# Designing a nanobody against fatty acid binding protein 6

The target is fatty acid binding protein 6 from Estrildidae: MAFSGKYEFEGDENYDAFVQKIGLPSDKVEMGRNCKIVTEVVQNGNDFTWTQHFPGGRTTTNTFTVGKEADMETMGGKKFKATVKMEDGKLVADFPNYRHTAEICGGKLVEISTSSGVVYKRTSKKIA

The starting binder is a nanobody (VHH): EVQLVESGGGLVQAGGSLRLSCVASGITDDDSSRAWYRQPPGNERDWVATIGSSSTRYADSVKGRFTVSRDNAKNTLYLQMNSLEPEDTATYYCWDFDLFIWGQGTLVTVSS

Here is the predicted structure of the unmutated complex.
Amino acid sequence: MAFSGKYEFEGDENYDAFVQKIGLPSDKVEMGRNCKIVTEVVQNGNDFTWTQHFPGGRTTTNTFTVGKEADMETMGGKKFKATVKMEDGKLVADFPNYRHTAEICGGKLVEISTSSGVVYKRTSKKIA
Amino acid sequence: EVQLVESGGGLVQAGGSLRLSCVASGITDDDSSRAWYRQPPGNERDWVATIGSSSTRYADSVKGRFTVSRDNAKNTLYLQMNSLEPEDTATYYCWDFDLFIWGQGTLVTVSS
């Protein structure tokens, strides 16, 4: 299923348990609570441009090709490397402390972060 | 560029104690938030303890046994580990939430 689209955060599940599991400090916990990100995805085959618009006007853009290590950037400008894979129709990124997946389900962008069985889910509705 | 270097790991008998250190090289923010994680063999890297500017937090599995602390004059984060159990065997990593960097890890082996 094509990921291309513009998606607006509509809700999440299990935020408090997840941020406790990963030990996120209090100031970062509050910054992430109900964070209303608008996500724009442009997909051309295995090539993705993933743009996130944060509250307050900050924007990050990351490009990657499925299966290839990519240079990526956090909202705060910190650089890191990640390889995004495609598994069963889902984009998958593994980090030392958690696993992130993204899929299209019922036309919505569903993102799941899992750390040792603790599951955080964000759902974003398609708006363009 | 800042690097985090862990030390203090080793072999210890169950019931014993170890103190781990994580030294930051380079210029860091005195109030940055840092954490210890651990990765048991064949498992995910799990959170252990976090120290922020005004608070500390611990995973349930280590509460009462481990204490995180820091010495800002030395740019060093500590993890005091007491009453060690074989289940505490892991490579221990230092993480900085503000710099988004990991250390290289130090191995702790707890034998029965």

Numbering runs sequentially along each chain, without an antibody scheme. Every structure and effect described here comes from computational prediction rather than measurement.

The target site includes helical residues Gln20, Ile22 and Lys28, the Gly23-Leu24-Pro25 loop, strand residues Thr74, Lys78 and Phe80, and loop residues Pro96, Asn97 and Ser116. The binder meets it with all three CDR loops and several framework residues. Each step makes substitutions in the parent sequence, meaning the best design so far.

## 1. T50E + F100Q

This pair is predicted to be a strongly affinity-reducing change. In the parent, CDR2 Thr50 hydrogen-bonds to the backbone of target Gly23, and CDR3 Phe100 packs against target Thr74 and Phe80. The variant has no reliable pose. Burying a charge or losing hydrophobic packing could each be responsible.

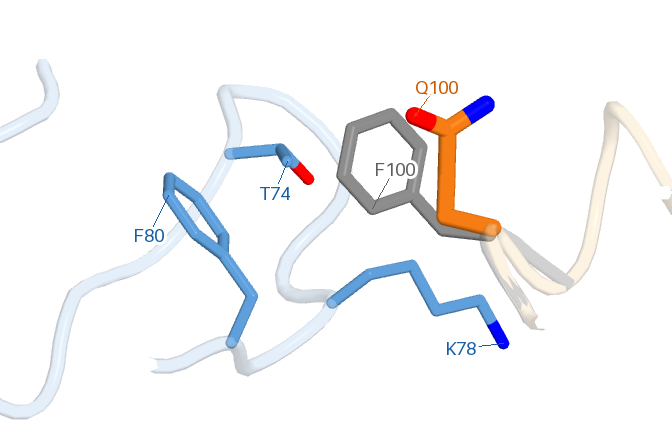
F100Q on the parent's pose near Thr74, Lys78 and Phe80, with the old side chain gray, the new one orange and target residues blue. Throughout, dashed lines are the polar contacts of just the one model drawn; the discussion ignores those that don't recur across predictions.

## 2. T50Q + R57H

With T50Q + R57H, binding probably deteriorates sharply. Besides replacing Thr50, this removes CDR2 Arg57, which hydrogen-bonds to target Gln20 and the Leu24 backbone. No dependable pose emerges, and the two effects cannot be separated here.

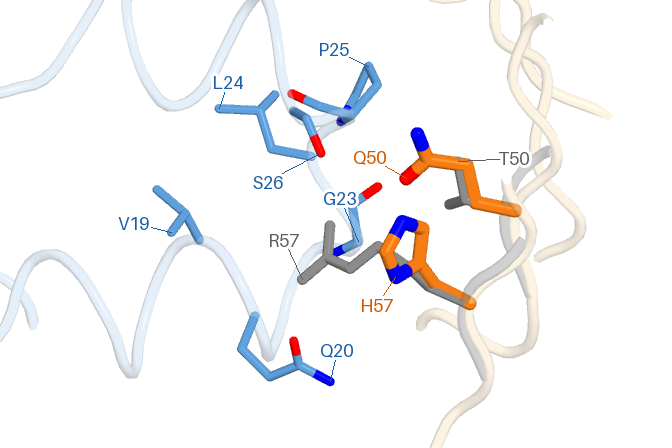
T50Q and R57H on the parent's pose near target Gln20, Gly23 and Leu24.

## 3. F97W + D98P

Compared with the parent, this binder shows a predicted loss of affinity. CDR3 Phe97 covers target Gly23, Leu24, Pro25 and Lys28, whereas the larger tryptophan lies against Ile22 and Leu24. Proline at binder position 98 touches target Thr74 but gives up the aspartate's salt bridge to Lys28. New contacts, including a bridge from binder Asp96 to target Lys78, apparently do not compensate.

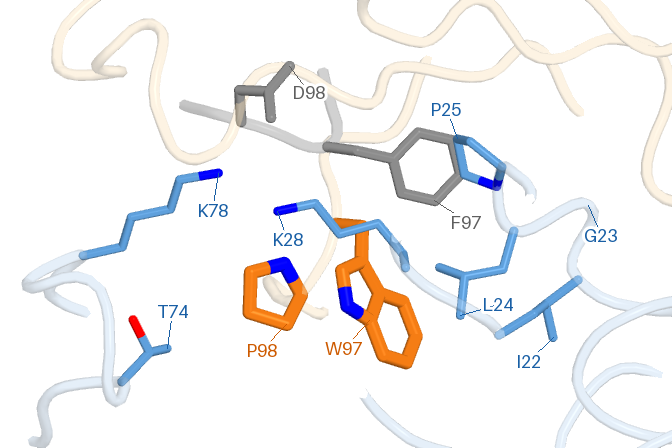
F97W and D98P with target Ile22, Leu24, Lys28, Thr74 and Lys78.

## 4. Y58L + D98E

In the modelled complex, this is an affinity-reducing change. CDR2 Tyr58 only grazes target Gln20, and leucine makes no lasting contact. Glu98 keeps the negative charge, but rests against target Lys78 instead of bridging to Lys28, and binder Phe97 also loses Lys28. Side-chain length may therefore matter alongside charge.

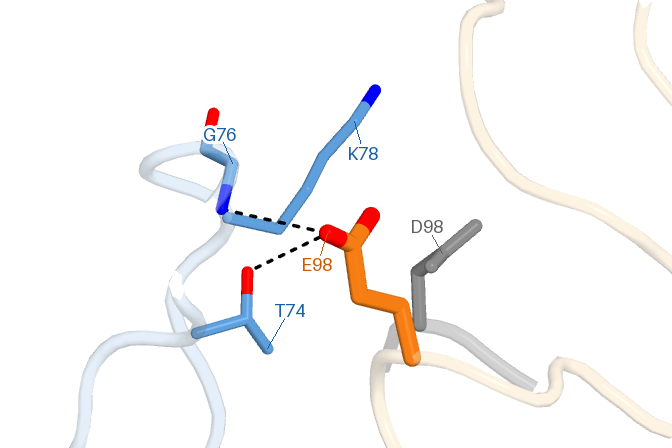
D98E near target Thr74, Gly76 and Lys78, with the parent laid onto the new pose.

## 5. S54D + L99D

For this variant, binding probably improves. CDR3 Leu99 only brushes target Lys78, while Asp99 forms a salt bridge with it. CDR2 position 54 has no stable target contact before or after. The new charge pair is the likelier explanation, although the substitutions are not tested separately. Both are carried forward into the parent sequence.

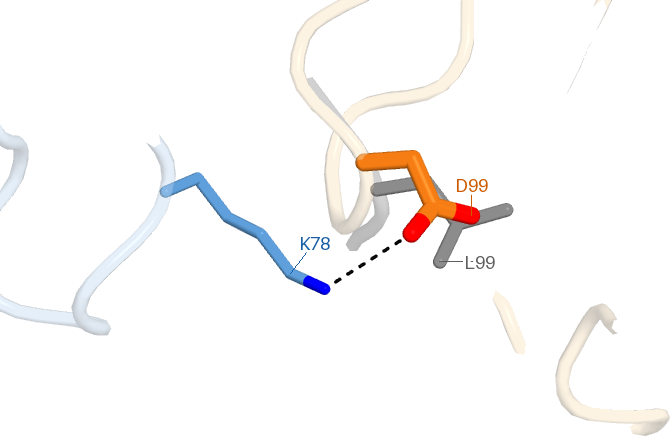
L99D beside target Lys78.

## 6. D98L + D99R

Against the new parent, the predictions show a large loss of affinity. The binder gives up the aspartates that pair with target Lys28 and Lys78, and no convincing pose remains. Arginine also brings positive charge toward a lysine, plausibly turning attraction into repulsion.

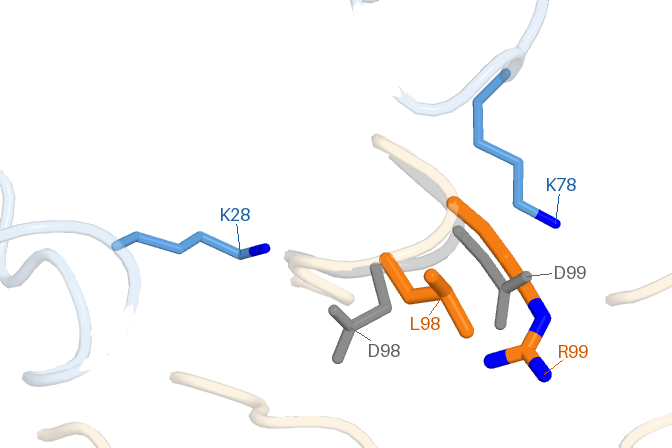
D98L and D99R on the parent's pose near target Lys28 and Lys78.

## 7. S33Y + D98Y

This substitution pair is expected to reduce affinity greatly. In the parent, the small CDR1 Ser33 sits against target Pro25. A tyrosine may not fit there, and the second tyrosine removes the charge that pairs with target Lys28. Without a trustworthy pose, both explanations remain tentative.

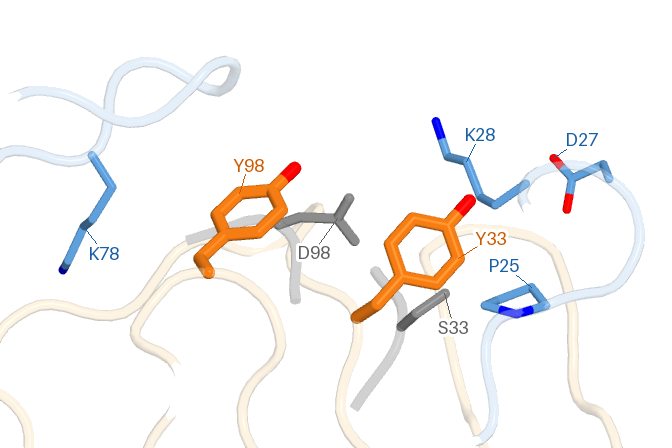
S33Y and D98Y with target Pro25, Asp27, Lys28 and Lys78.

## 8. T50Q + F97S

Binding probably becomes much weaker. The parent's Thr50 and Phe97 both touch target Pro25. Glutamine may crowd this loop, while serine lacks the broad nonpolar face that covers it. The variant's placement is uncertain.

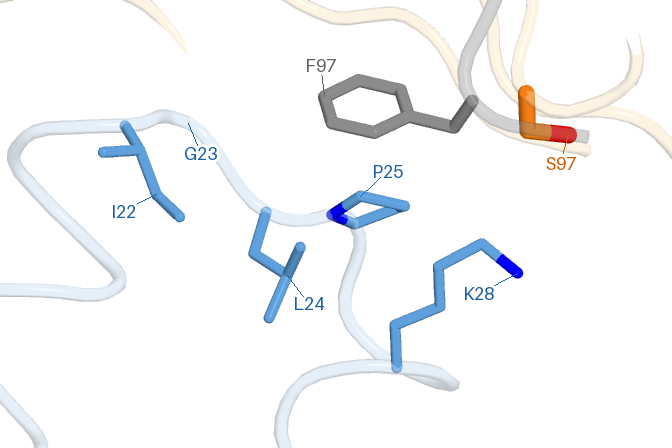
F97S on the parent's pose near target Leu24, Pro25 and Lys28.

## 9. F97S + F100Y

Relative to the parent, this binder shows a steep fall in predicted affinity. It loses the ring over target Leu24 and Pro25, and adds a hydroxyl to the ring facing target Thr74 and Phe80. No clear pose results. F97S appears in both this step and the last, making it a suspect without isolating it.

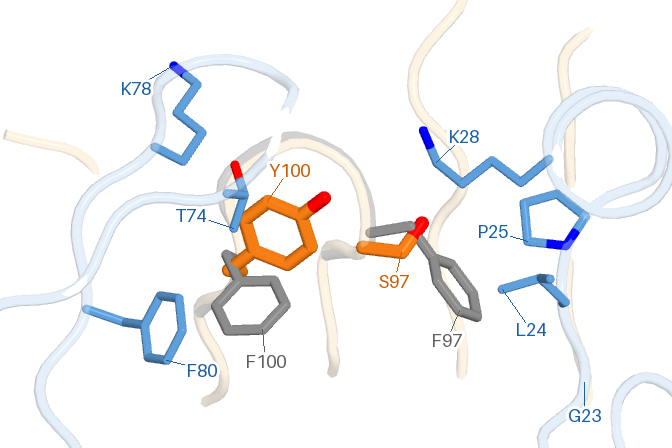
F97S and F100Y on the parent's pose near target Leu24, Pro25, Thr74 and Phe80.

## 10. S33L + F97Y

The computed effect is a strongly affinity-reducing one. Both substitutions enlarge binder side chains that meet target Pro25, and the complex has no reliable arrangement. Space around that proline may be tight.

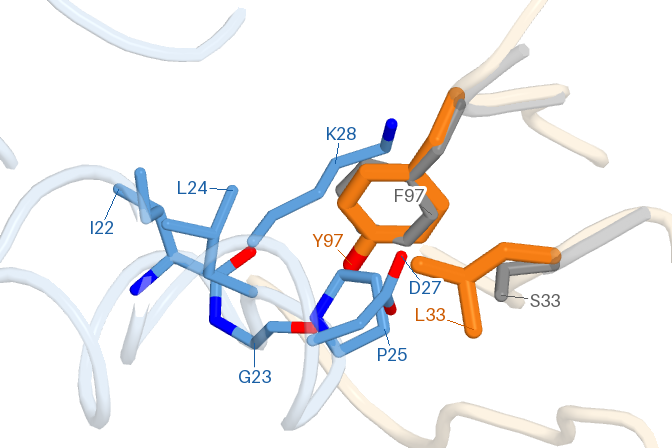
S33L and F97Y on the parent's pose near target Leu24, Pro25 and Lys28.

## 11. T50Q + F97Y

Here binding probably deteriorates severely, again without a dependable pose. Tyrosine keeps the ring at binder position 97, but its hydroxyl may lack room or a partner. Glutamine may overshoot the backbone hydrogen bond that Thr50 makes with target Gly23. Either could account for the result.

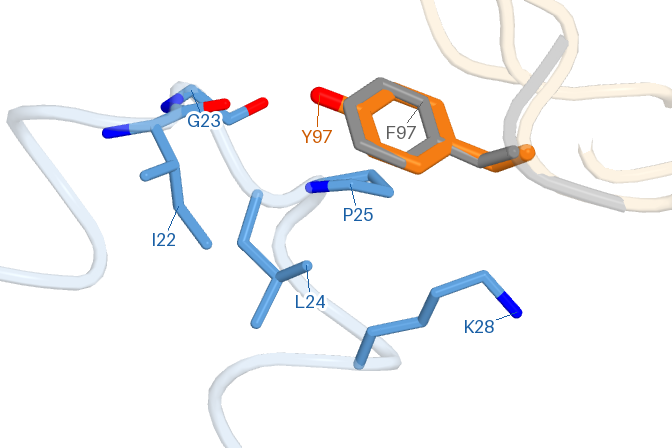
F97Y on the parent's pose near target Gly23, Leu24, Pro25 and Lys28.

## 12. F97I + D99T

Compared with the parent, this variant shows a large predicted loss of affinity. Ile97 only skims target Gly23 to Pro25, suggesting that hydrophobicity without the right shape is insufficient. Thr99 touches target Lys78 and Phe80 but cannot form a salt bridge. The binder shifts, bringing its Asp54 near the like-charged target Asp27 and breaking framework contacts from Tyr37 to target Asn97 and from Glu44 to target Ser116.

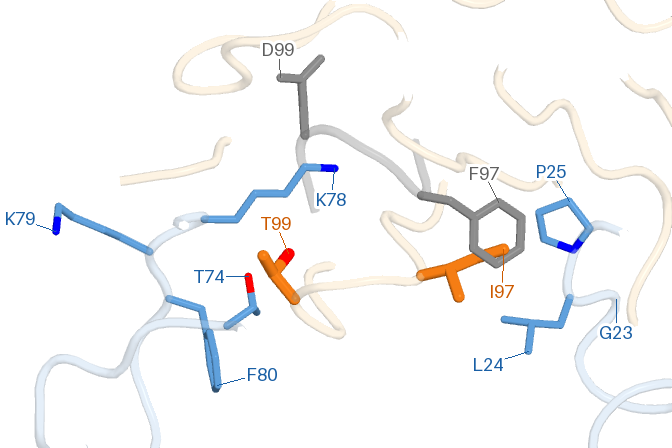
F97I and D99T with target Leu24, Pro25, Lys78 and Phe80.

## 13. R57W + Y58A

In the predicted complex, this is a roughly affinity-neutral change. Trp57 trades the arginine's hydrogen bonds to target Gln20 and Leu24 for packing on Pro25, and Ala58 gives up only a marginal contact. Those hydrogen bonds seem replaceable. The parent sequence is retained.

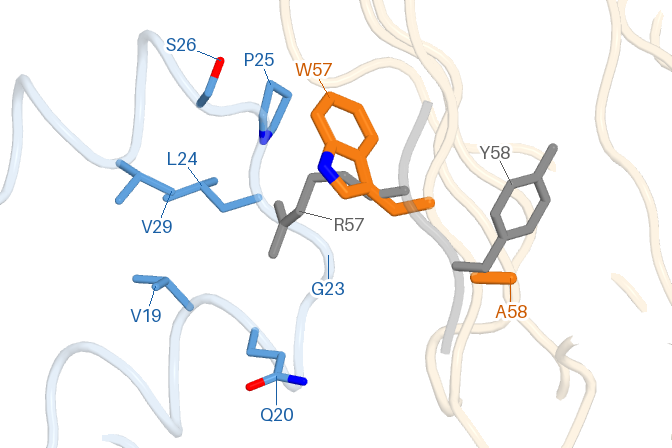
R57W and Y58A with target Gln20, Leu24 and Pro25.

## 14. Y58T + F97E

Binding probably weakens greatly, and no credible pose is found. Glutamate puts a charge where binder Phe97 covers target Leu24 and Pro25, and the nearby Lys28 apparently offers no rescue. Since Tyr58 contributes little contact, F97E is the likelier cause.

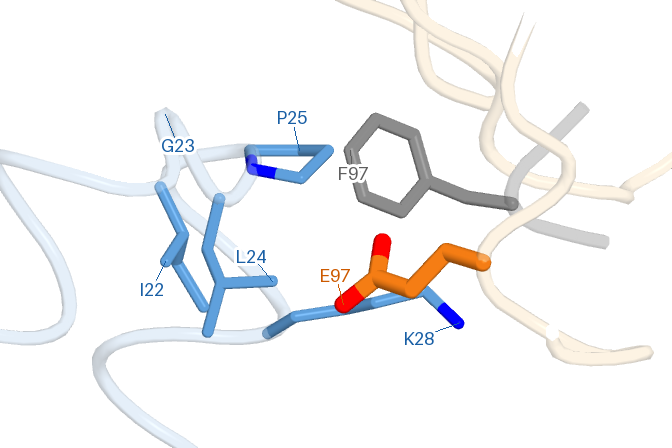
F97E with target Leu24, Pro25 and Lys28.

## 15. F97N + F100L

Next to the parent, this binder shows a major loss of computed affinity. Both CDR3 phenylalanines are gone, and its position on the target is unresolved. Leu100 remains hydrophobic, whereas the small, polar Asn97 seems poorly suited to covering target Leu24 and Pro25.

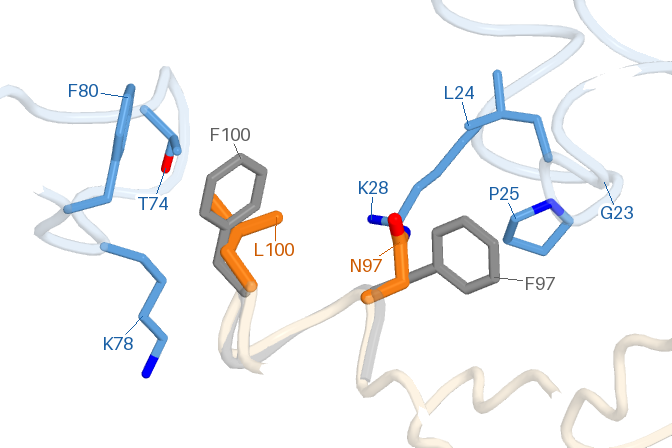
F97N and F100L on the parent's pose near target Leu24, Pro25, Thr74 and Phe80.

## 16. R57H + F100L

This pair is predicted to be an affinity-enhancing change. Leu100 keeps the packing on target Thr74 and Phe80 and adds Lys78, while binder Phe97 regains contact with target Gly23. His57 makes no lasting contact, and binder Arg45 loses a backbone hydrogen bond to target Pro96. A better fit of leucine may outweigh these losses. Both substitutions are carried forward, and their tolerance here casts suspicion on T50Q in step 2 and F97N in step 15.

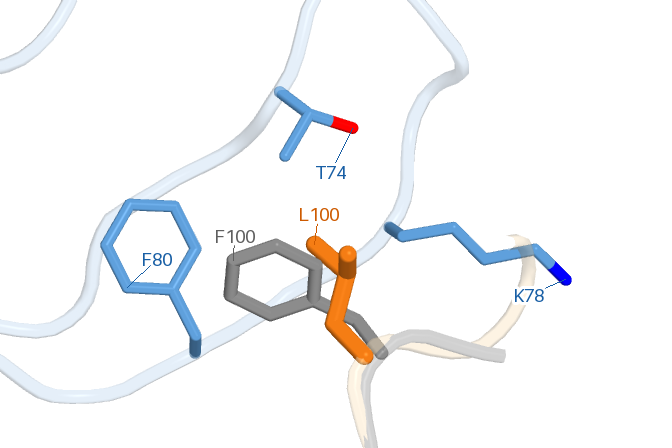
F100L with target Thr74, Lys78 and Phe80.

## 17. H57R + L100E

For this variant, binding probably deteriorates. Arg57 recovers its hydrogen bonds to target Gln20 and the neighboring loop. Glu100 hydrogen-bonds to target Thr74 but loses the packing on Lys78 and Phe80. This patch appears to prefer nonpolar contact, despite its lysine.

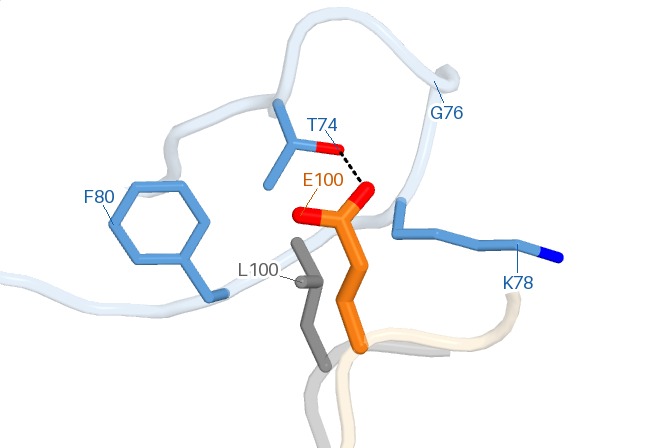
L100E with target Thr74, Lys78 and Phe80.

## 18. S53R + H57R

Compared with the parent, this binder shows essentially no change in predicted affinity. CDR2 position 53 stays out of steady contact, and Arg57 again hydrogen-bonds to target Gln20 and Leu24, without evident benefit. This suggests that F100L supplies the gain in step 16. The parent sequence stays.

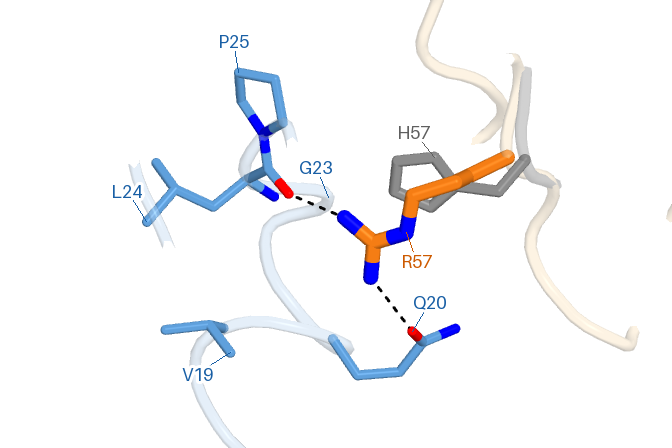
H57R with target Gln20, Gly23 and Leu24.

## The resulting design

The best design comes from step 16 and carries S54D + R57H + L99D + F100L: EVQLVESGGGLVQAGGSLRLSCVASGITDDDSSRAWYRQPPGNERDWVATIGSDSTHYADSVKGRFTVSRDNAKNTLYLQMNSLEPEDTATYYCWDFDDLIWGQGTLVTVSS

Its modelled interface is confident, and its predicted binding is far better than that of the starting nanobody.

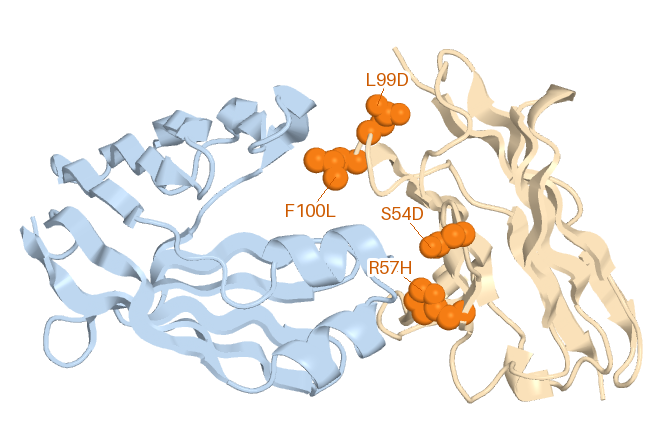
The final complex, with the target pale blue, the binder pale orange and side chains that differ from the start as orange spheres.

## What this target wants from a binder

The predictions favor compact nonpolar packing accompanied by well-placed negative charges. In CDR3, that means Phe97 over target Gly23 to Pro25, Asp98 and Asp99 paired with target Lys28 and Lys78, and a hydrophobic residue, preferably leucine, at position 100 against target Thr74, Lys78 and Phe80.

They also favor keeping the binder's small Ser33 and Thr50 beside the target's Gly23 to Pro25 loop. The framework, never varied here, supplies the remaining contacts: Tyr37 and Trp47 near target Ile22, Arg45 and Trp102 on target Pro96, and Glu44 and Asp46 at target Ser116. Binder positions 53, 54, 57 and 58 appear more permissive.

The predictions argue against replacing Phe97, enlarging positions 33 or 50, altering either Asp98 or Asp99, and making position 100 polar. Because every substitution is tested in a pair, these preferences are inferences from the overall pattern.